The target, an oxidized purine nucleoside triphosphate hydrolase: MEKKDTKKVLHTLVIIHDHPRVLLGMKKRGFGQGRWNGFGGKLENGESIEEAAKRETFEEAGIRISDMDKIGILDFEFDGKEEGLEVHLFKAKSFYGNPIESEEMSPRWFFMEEIPFAMMWPDDRYWFPFFIRNKKFRAKFKFGEGDKIIGYDLNEVKNL

The starting binder, a nanobody: QWQLVESGGGLVQAGGSLRLSCTASGFTISTRNMAWYRQTAGNEREWVAFINIGSETLYAKSVKGRFTISRDNAKNTVYLQMNSLKPEDTAVYYCATRIGRGSFFSSERYWGQGTPVTVSS

The predicted pose of the binder on its target:
Amino acid sequence: MEKKDTKKVLHTLVIIHDHPRVLLGMKKRGFGQGRWNGFGGKLENGESIEEAAKRETFEEAGIRISDMDKIGILDFEFDGKEEGLEVHLFKAKSFYGNPIESEEMSPRWFFMEEIPFAMMWPDDRYWFPFFIRNKKFRAKFKFGEGDKIIGYDLNEVKNL
Amino acid sequence: QWQLVESGGGLVQAGGSLRLSCTASGFTISTRNMAWYRQTAGNEREWVAFINIGSETLYAKSVKGRFTISRDNAKNTVYLQMNSLKPEDTAVYYCATRIGRGSFFSSERYWGQGTPVTVSS
């Protein structure tokens, strides 16, 4: 059957915001290697999205989140791939611990004016203004060859 | 070449305790985050506990306060101390570590053989 519904795998993404800085990690291996990103991954069996967000952040950066807000839901499609992502984006403002390197990520603080968008996934510059201003949003991004955005839709929303 | 071998499982009465061990060979755990998972009959594996290279820990809600993960890097071994056991804790317990060869958007995990735990009422 030729359904157009791309299978979407649930993922979490957390960016720690300790104004005027955000914590990002350099992805050390696998998909997205060589790019700065937030912390996250797939849900484990039996986890809520919030539990997964906290576990992945601790696993990748050693940071314990005590409070976070969901800021966005991003749907990603990749041209020529059967699976896409549904990413639940959180802002964490209450946390404990100092960032430590993991097998996956090398964390670093960035001031807002120094966020390295050129070394991040190209969608980040589109939604980061919403994230910074605490504006809830839904987005869809379609990536083509060379990790180029070939289509997108981005809207502020009242509820997620 | 890589091997994770769990031991210490068995039959125990509800309210009892068990200590599981997971010994690694072919690699050293000192530079790796380690985890325990469990699998009940007919279900997928679920995460139980996590310990990072600095020995900081995180627990699934269902076991927090009852289970303690620890590591002994000199013995290349991770432990799971399980106290106040309940019948719901009956499962095969596995230790695991990330290996970085994962598909698409997540890392693969390397799994041990598993050690069965039965908690009788």

The site combines an acidic patch (target Glu44, Glu56, Glu59 and Glu60) with nonpolar surfaces at target Phe58 and around Phe31, Phe78 and Leu85. The binder's CDR3 loop meets the acids and the nonpolar cluster, while CDR2 covers Phe58. Numbering is sequential along each chain, not an antibody scheme. All structures and outcomes are computed, and none has been checked by measurement.

## Glu56Asp

What does Glu56Asp do in the binder's CDR2?

It is predicted to be neutral and is not kept. Both acids rest against target Phe58, so the extra methylene seems dispensable.

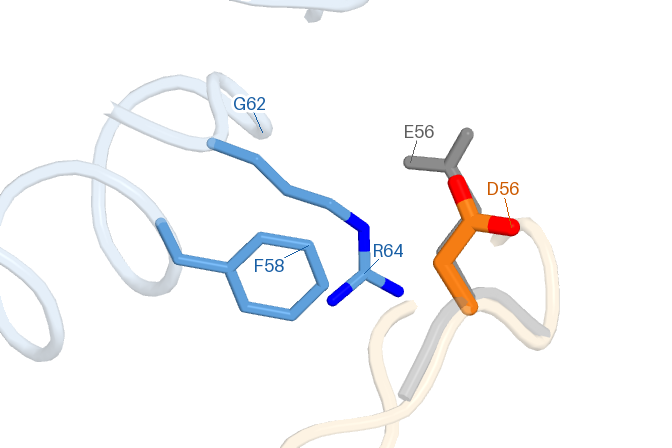
Glu56Asp, with the old side chain gray, the new one orange, and target Phe58, Gly62 and Arg64 blue. In every panel, a dashed line is a polar contact in that particular model; the text goes by what most predictions agree on, which may be fewer bonds.

## Gly100Lys

How does Gly100Lys in CDR3 fare?

The mutant ranks worse. Glycine only grazes target Arg29 and Glu104. A long cation may be unwelcome beside Arg29, but the mutant cannot be placed reliably, so this is conjecture.

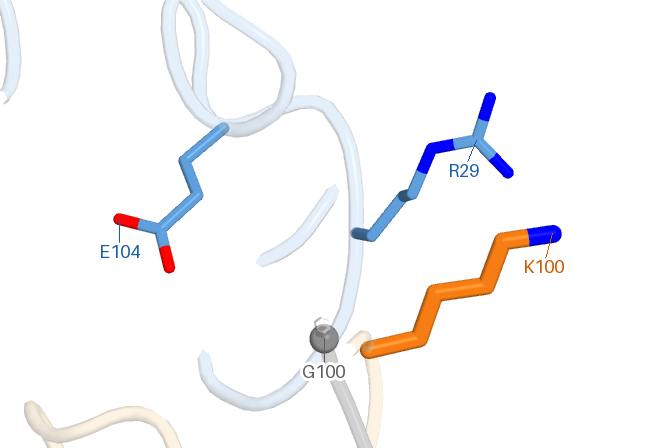
Gly100Lys beside target Arg29 and Glu104.

## Phe104Pro

What follows from Phe104Pro in CDR3?

This change is expected to enhance affinity and enters the working design. Phenylalanine lies against target Phe31 and Phe78; proline meets Phe31 and Leu85, and its backbone hydrogen-bonds to target His11. Binder Arg101 gains a backbone bond to Phe31, while binder Phe105 leaves His11. Proline's rigidity may favor a loop shape suited to these bonds.

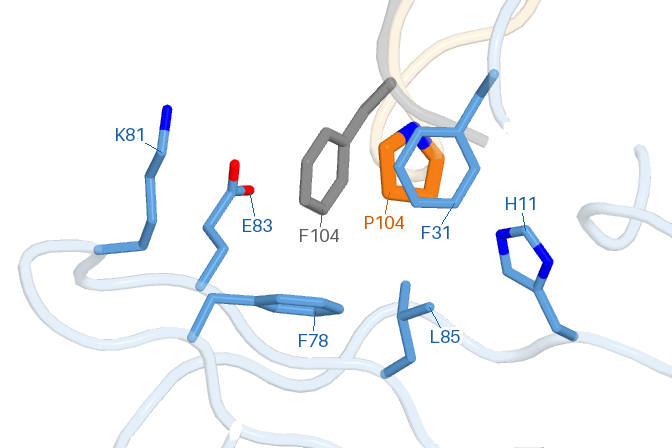
Phe104Pro among target His11, Phe31, Phe78 and Leu85.

## Changes in CDR1 and CDR2

What happens with Thr31His + Arg32Tyr + Phe50Lys + Leu58Tyr?

The mutant ranks far worse, with no dependable binding geometry. Beforehand, binder Thr31 and Arg32 lie by target Glu103, while binder Phe50 and Leu58 cover target Phe58. Burying lysine there could be costly, but no single change can be blamed.

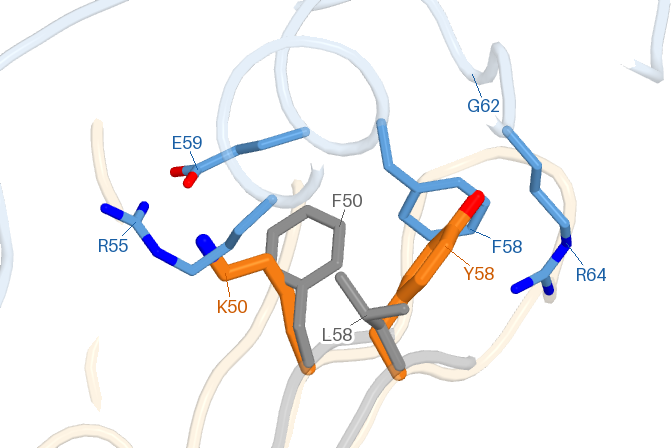
Phe50Lys + Leu58Tyr laid onto the earlier pose, with target Arg55, Phe58 and Glu59.

## Changes in CDR2 and CDR3

How does Ile53Arg + Arg98Tyr + Ile99Tyr + Arg109Asn compare?

It is predicted to be strongly deleterious, and its placement is uncertain. In the working design, Ile53 contacts target Ile100, Ile99 brushes target Arg29, and both arginines form salt bridges with the acidic patch. Losing those charges is a plausible cause, though not an isolated one.

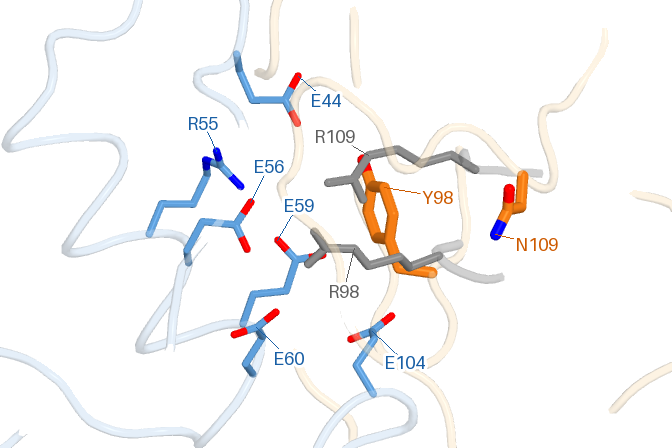
Arg98Tyr + Arg109Asn laid onto the earlier pose, with target Glu44, Glu56, Glu59 and Glu60.

## Arg109Tyr

What does Arg109Tyr do in CDR3?

It is expected to reduce affinity. Salt bridges to target Glu44 and Glu59 give way to a hydrogen bond with Glu44, and binder Arg98 loses its bridge to target Glu60. A neutral hydroxyl seems a poor substitute for charge here.

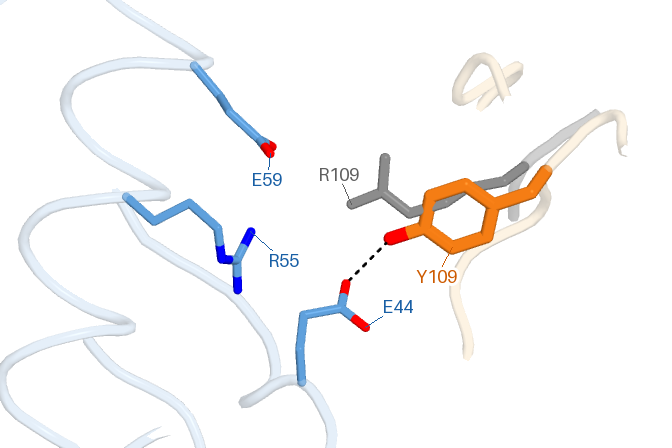
Arg109Tyr with target Glu44, Arg55 and Glu59.

## Gly54Arg

Where does Gly54Arg in CDR2 rank?

It ranks far better and is carried forward. Glycine has no lasting contact, whereas arginine hydrogen-bonds to the backbone of target Asn98 and lies along target Ile100. Binder Asn33 also engages target Glu103. Arginine's long aliphatic stem and polar tip probably suit this pairing of nonpolar side chain and exposed backbone.

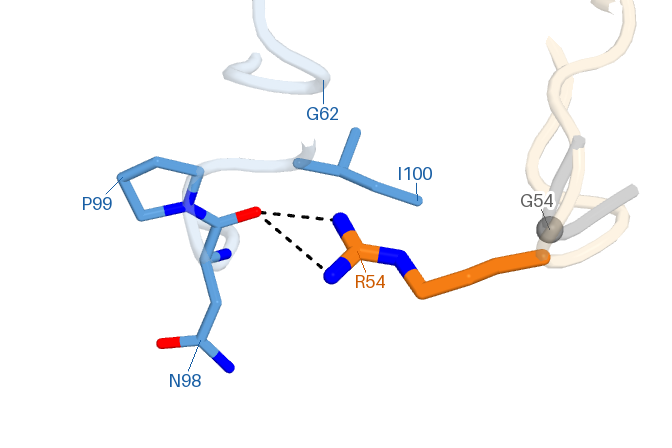
Gly54Arg near target Asn98, Pro99 and Ile100.

## Arg54Ala

What if that side chain is shortened by Arg54Ala?

The change is predicted to be deleterious, so arginine stays. Alanine loses the bond to target Asn98 and scarcely reaches Ile100, supporting the idea that reach matters.

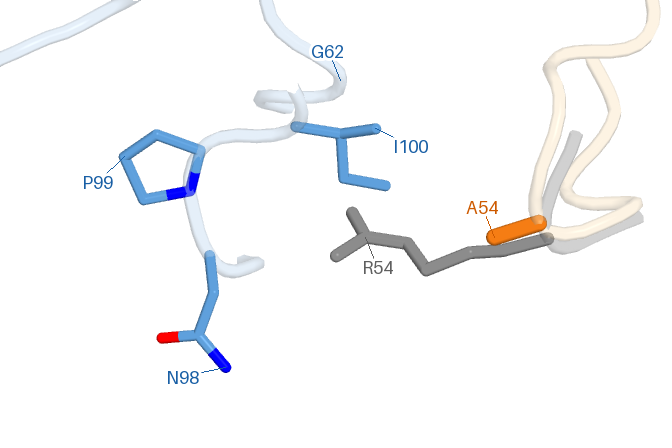
Arg54Ala near target Asn98, Pro99 and Ile100.

## Phe105Lys

What is the effect of Phe105Lys in CDR3?

Affinity is expected to fall. Phenylalanine nestles among target Val9, Phe78, Glu83, Gly84 and Leu85, of which lysine retains only Glu83. Binder Pro104 also loses its bond to target His11. This largely nonpolar surface appears to prefer a ring to a charge.

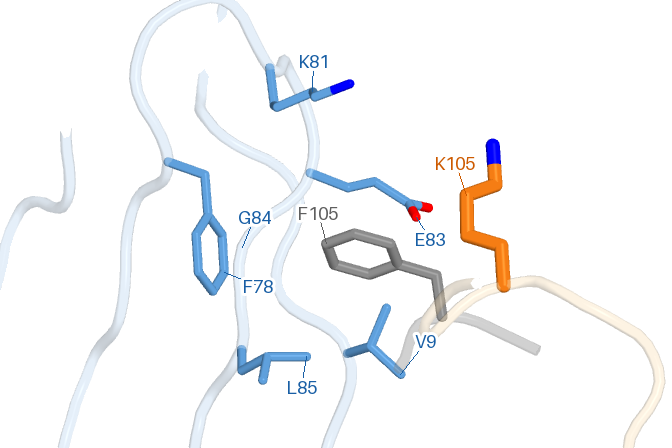
Phe105Lys among target Val9, Phe78, Glu83 and Leu85.

## Ser107Asp

How does Ser107Asp in CDR3 compare?

It ranks about the same and is left out. Neither residue holds a steady contact with the target, which may explain the tolerance. Binder Asn33 loses its bond to target Glu103 without evident cost.

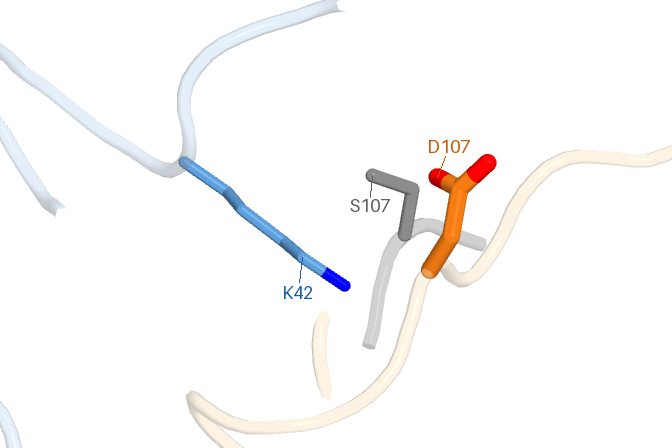
Ser107Asp with target Lys42.

## Arg101Gly

What comes of Arg101Gly in CDR3?

The prediction is neutral, and arginine remains. It bonds to the backbones of target Phe31 and Gly40 and pairs with Glu60, while glycine merely skims Gly30 and Phe31. New hydrogen bonds, from binder Thr31 to target Glu103 and binder Gly100 to target Glu104, may compensate.

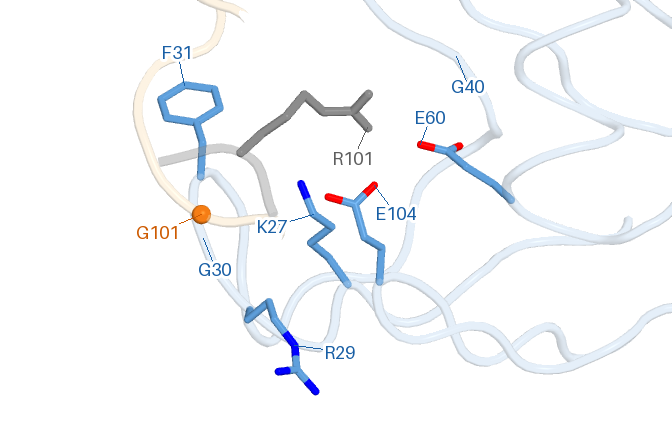
Arg101Gly with target Gly30, Phe31, Gly40 and Glu60.

## Asn52Leu

How does Asn52Leu in CDR2 fare?

It is predicted to be beneficial and joins the working design. Asparagine only brushes target Phe58, while leucine settles against it. Binder Phe50 shifts from Phe58 to target Arg55, and binder Trp47 gains a hydrogen bond to target Glu47. Either nonpolar packing or these adjustments could contribute.

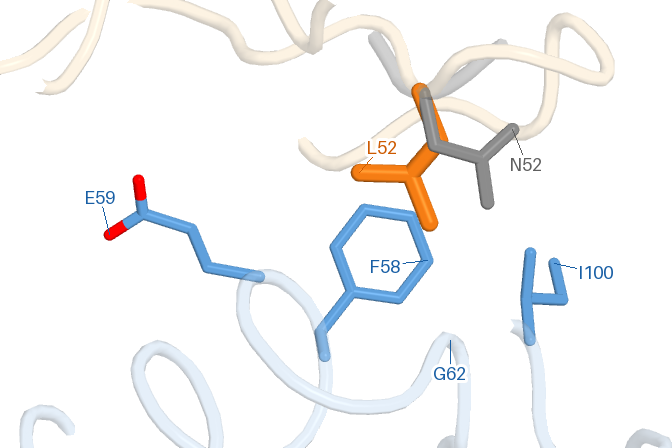
Asn52Leu beside target Phe58, Gly62 and Ile100.

## Gly100Ala

What does Gly100Ala do in CDR3?

Expected affinity is about unchanged, so glycine stays. Alanine turns a glancing contact with target Arg29 into packing. There seems to be room for a methyl group where lysine fares poorly.

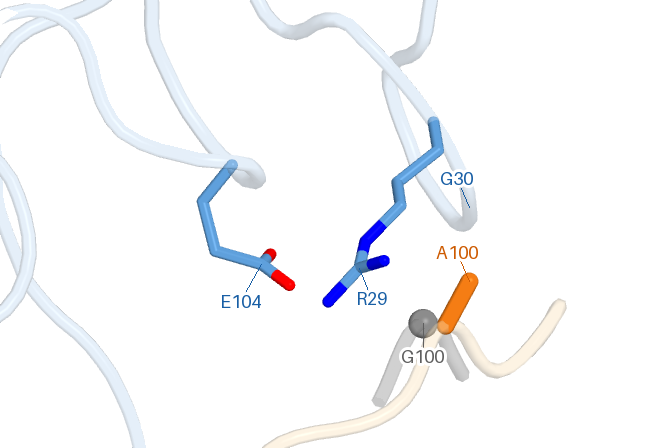
Gly100Ala with target Arg29, Gly30 and Glu104.

## Arg109His

Where does Arg109His in CDR3 rank?

This mutant ranks far worse. Histidine, shorter and mostly uncharged, hardly reaches target Glu44 and loses the salt bridges to both Glu44 and Glu59. As with tyrosine, the result suggests that this position needs a long cation.

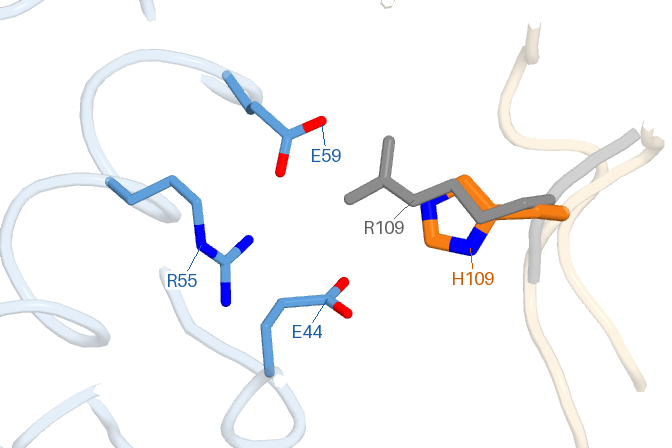
Arg109His with target Glu44, Arg55 and Glu59.

## Changes at 50, 53, 101 and 102

What follows from Phe50Tyr + Ile53Ala + Arg101Phe + Gly102Ser, spanning CDR2 and CDR3?

The combination is expected to reduce affinity greatly. Binder positions 50 and 102 keep their contacts, and 53 loses a faint one with target Glu101. Position 101 keeps its backbone bond to target Phe31 but not its bond to His11, and binder Arg98 releases target Arg29. These modest losses do not clearly explain so large a drop or identify a culprit.

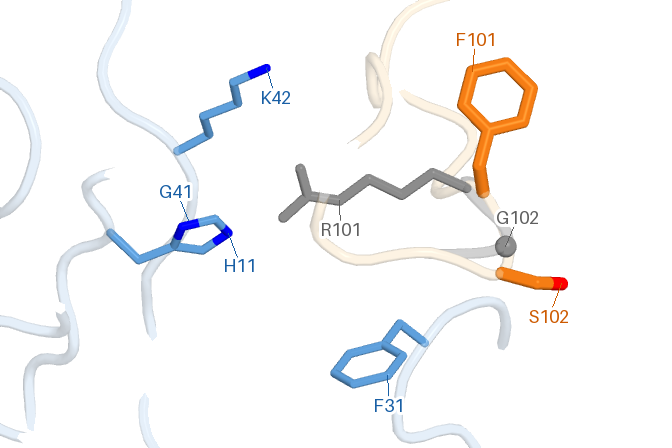
Arg101Phe + Gly102Ser near target His11 and Phe31.

## Glu56Leu

What happens with Glu56Leu in the binder's CDR2?

It ranks level with the working design and is not adopted. Leucine keeps the contact with target Phe58 and adds Ile100, so extra packing does not always improve a prediction.

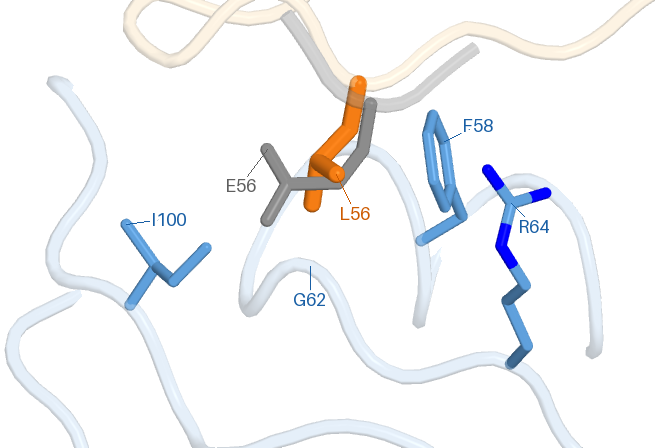
Glu56Leu beside target Phe58 and Ile100.

## Changes across the CDRs

How does Asn33Val + Leu52Asn + Gly100Ala + Gly102Arg compare?

It is predicted to be beneficial and is kept. In CDR1, Val33 trades a hydrogen bond to the backbone of target Glu59 for packing against that residue. The restored Asn52 stays against target Phe58, which binder Phe50 regains. Ala100 rests on target Arg29, while Arg102, like glycine, only grazes target Phe31. Credit cannot be assigned: Gly100Ala alone is neutral, and Leu52Asn reverses an earlier gain, so context may matter.

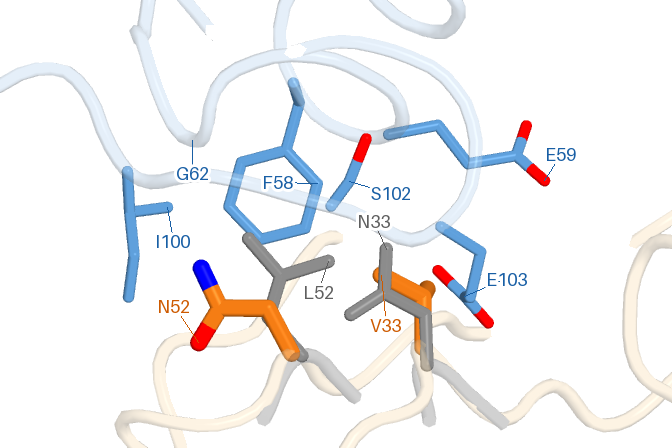
Leu52Asn + Asn33Val with target Phe58, Glu59 and Glu103.

## The resulting design

The best design overall: QWQLVESGGGLVQAGGSLRLSCTASGFTISTRVMAWYRQTAGNEREWVAFINIRSETLYAKSVKGRFTISRDNAKNTVYLQMNSLKPEDTAVYYCATRIARRSPFSSERYWGQGTPVTVSS

It carries Asn33Val + Gly54Arg + Gly100Ala + Gly102Arg + Phe104Pro and ranks far better than the start, with a confidently predicted interface.

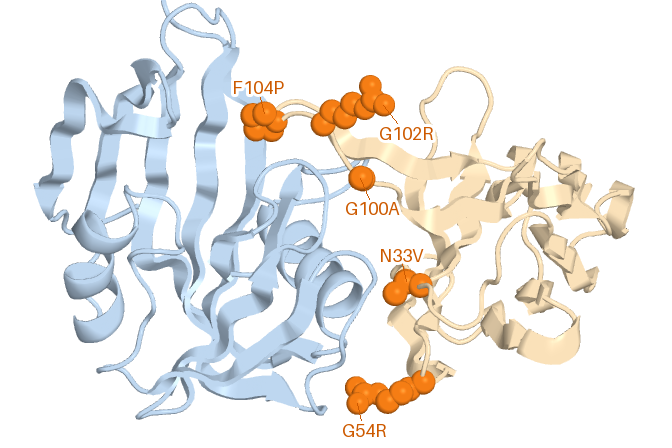
The final complex, with the target pale blue, the binder pale orange and side chains that differ from the start as orange spheres.

## What this target wants

The predictions favor arginines at binder positions 98 and 109, facing the acidic patch. The evidence is direct for 109, while that for 98 rests on its contacts and a combined mutant. They also favor Arg54 reaching target Asn98 and Ile100, Pro104 presenting its backbone to target His11, and an aromatic Phe105 against target Val9, Phe78 and Leu85. Binder Phe50 and Leu58 supply nonpolar cover for target Phe58, while the best choice at 52 may depend on its neighbors.

Binder positions 56 and 107 tolerate the changes tried, and 100 accepts glycine or alanine. The predictions disfavor lysine at 100 or 105, a short side chain at 54, and giving up the positive charge at 109.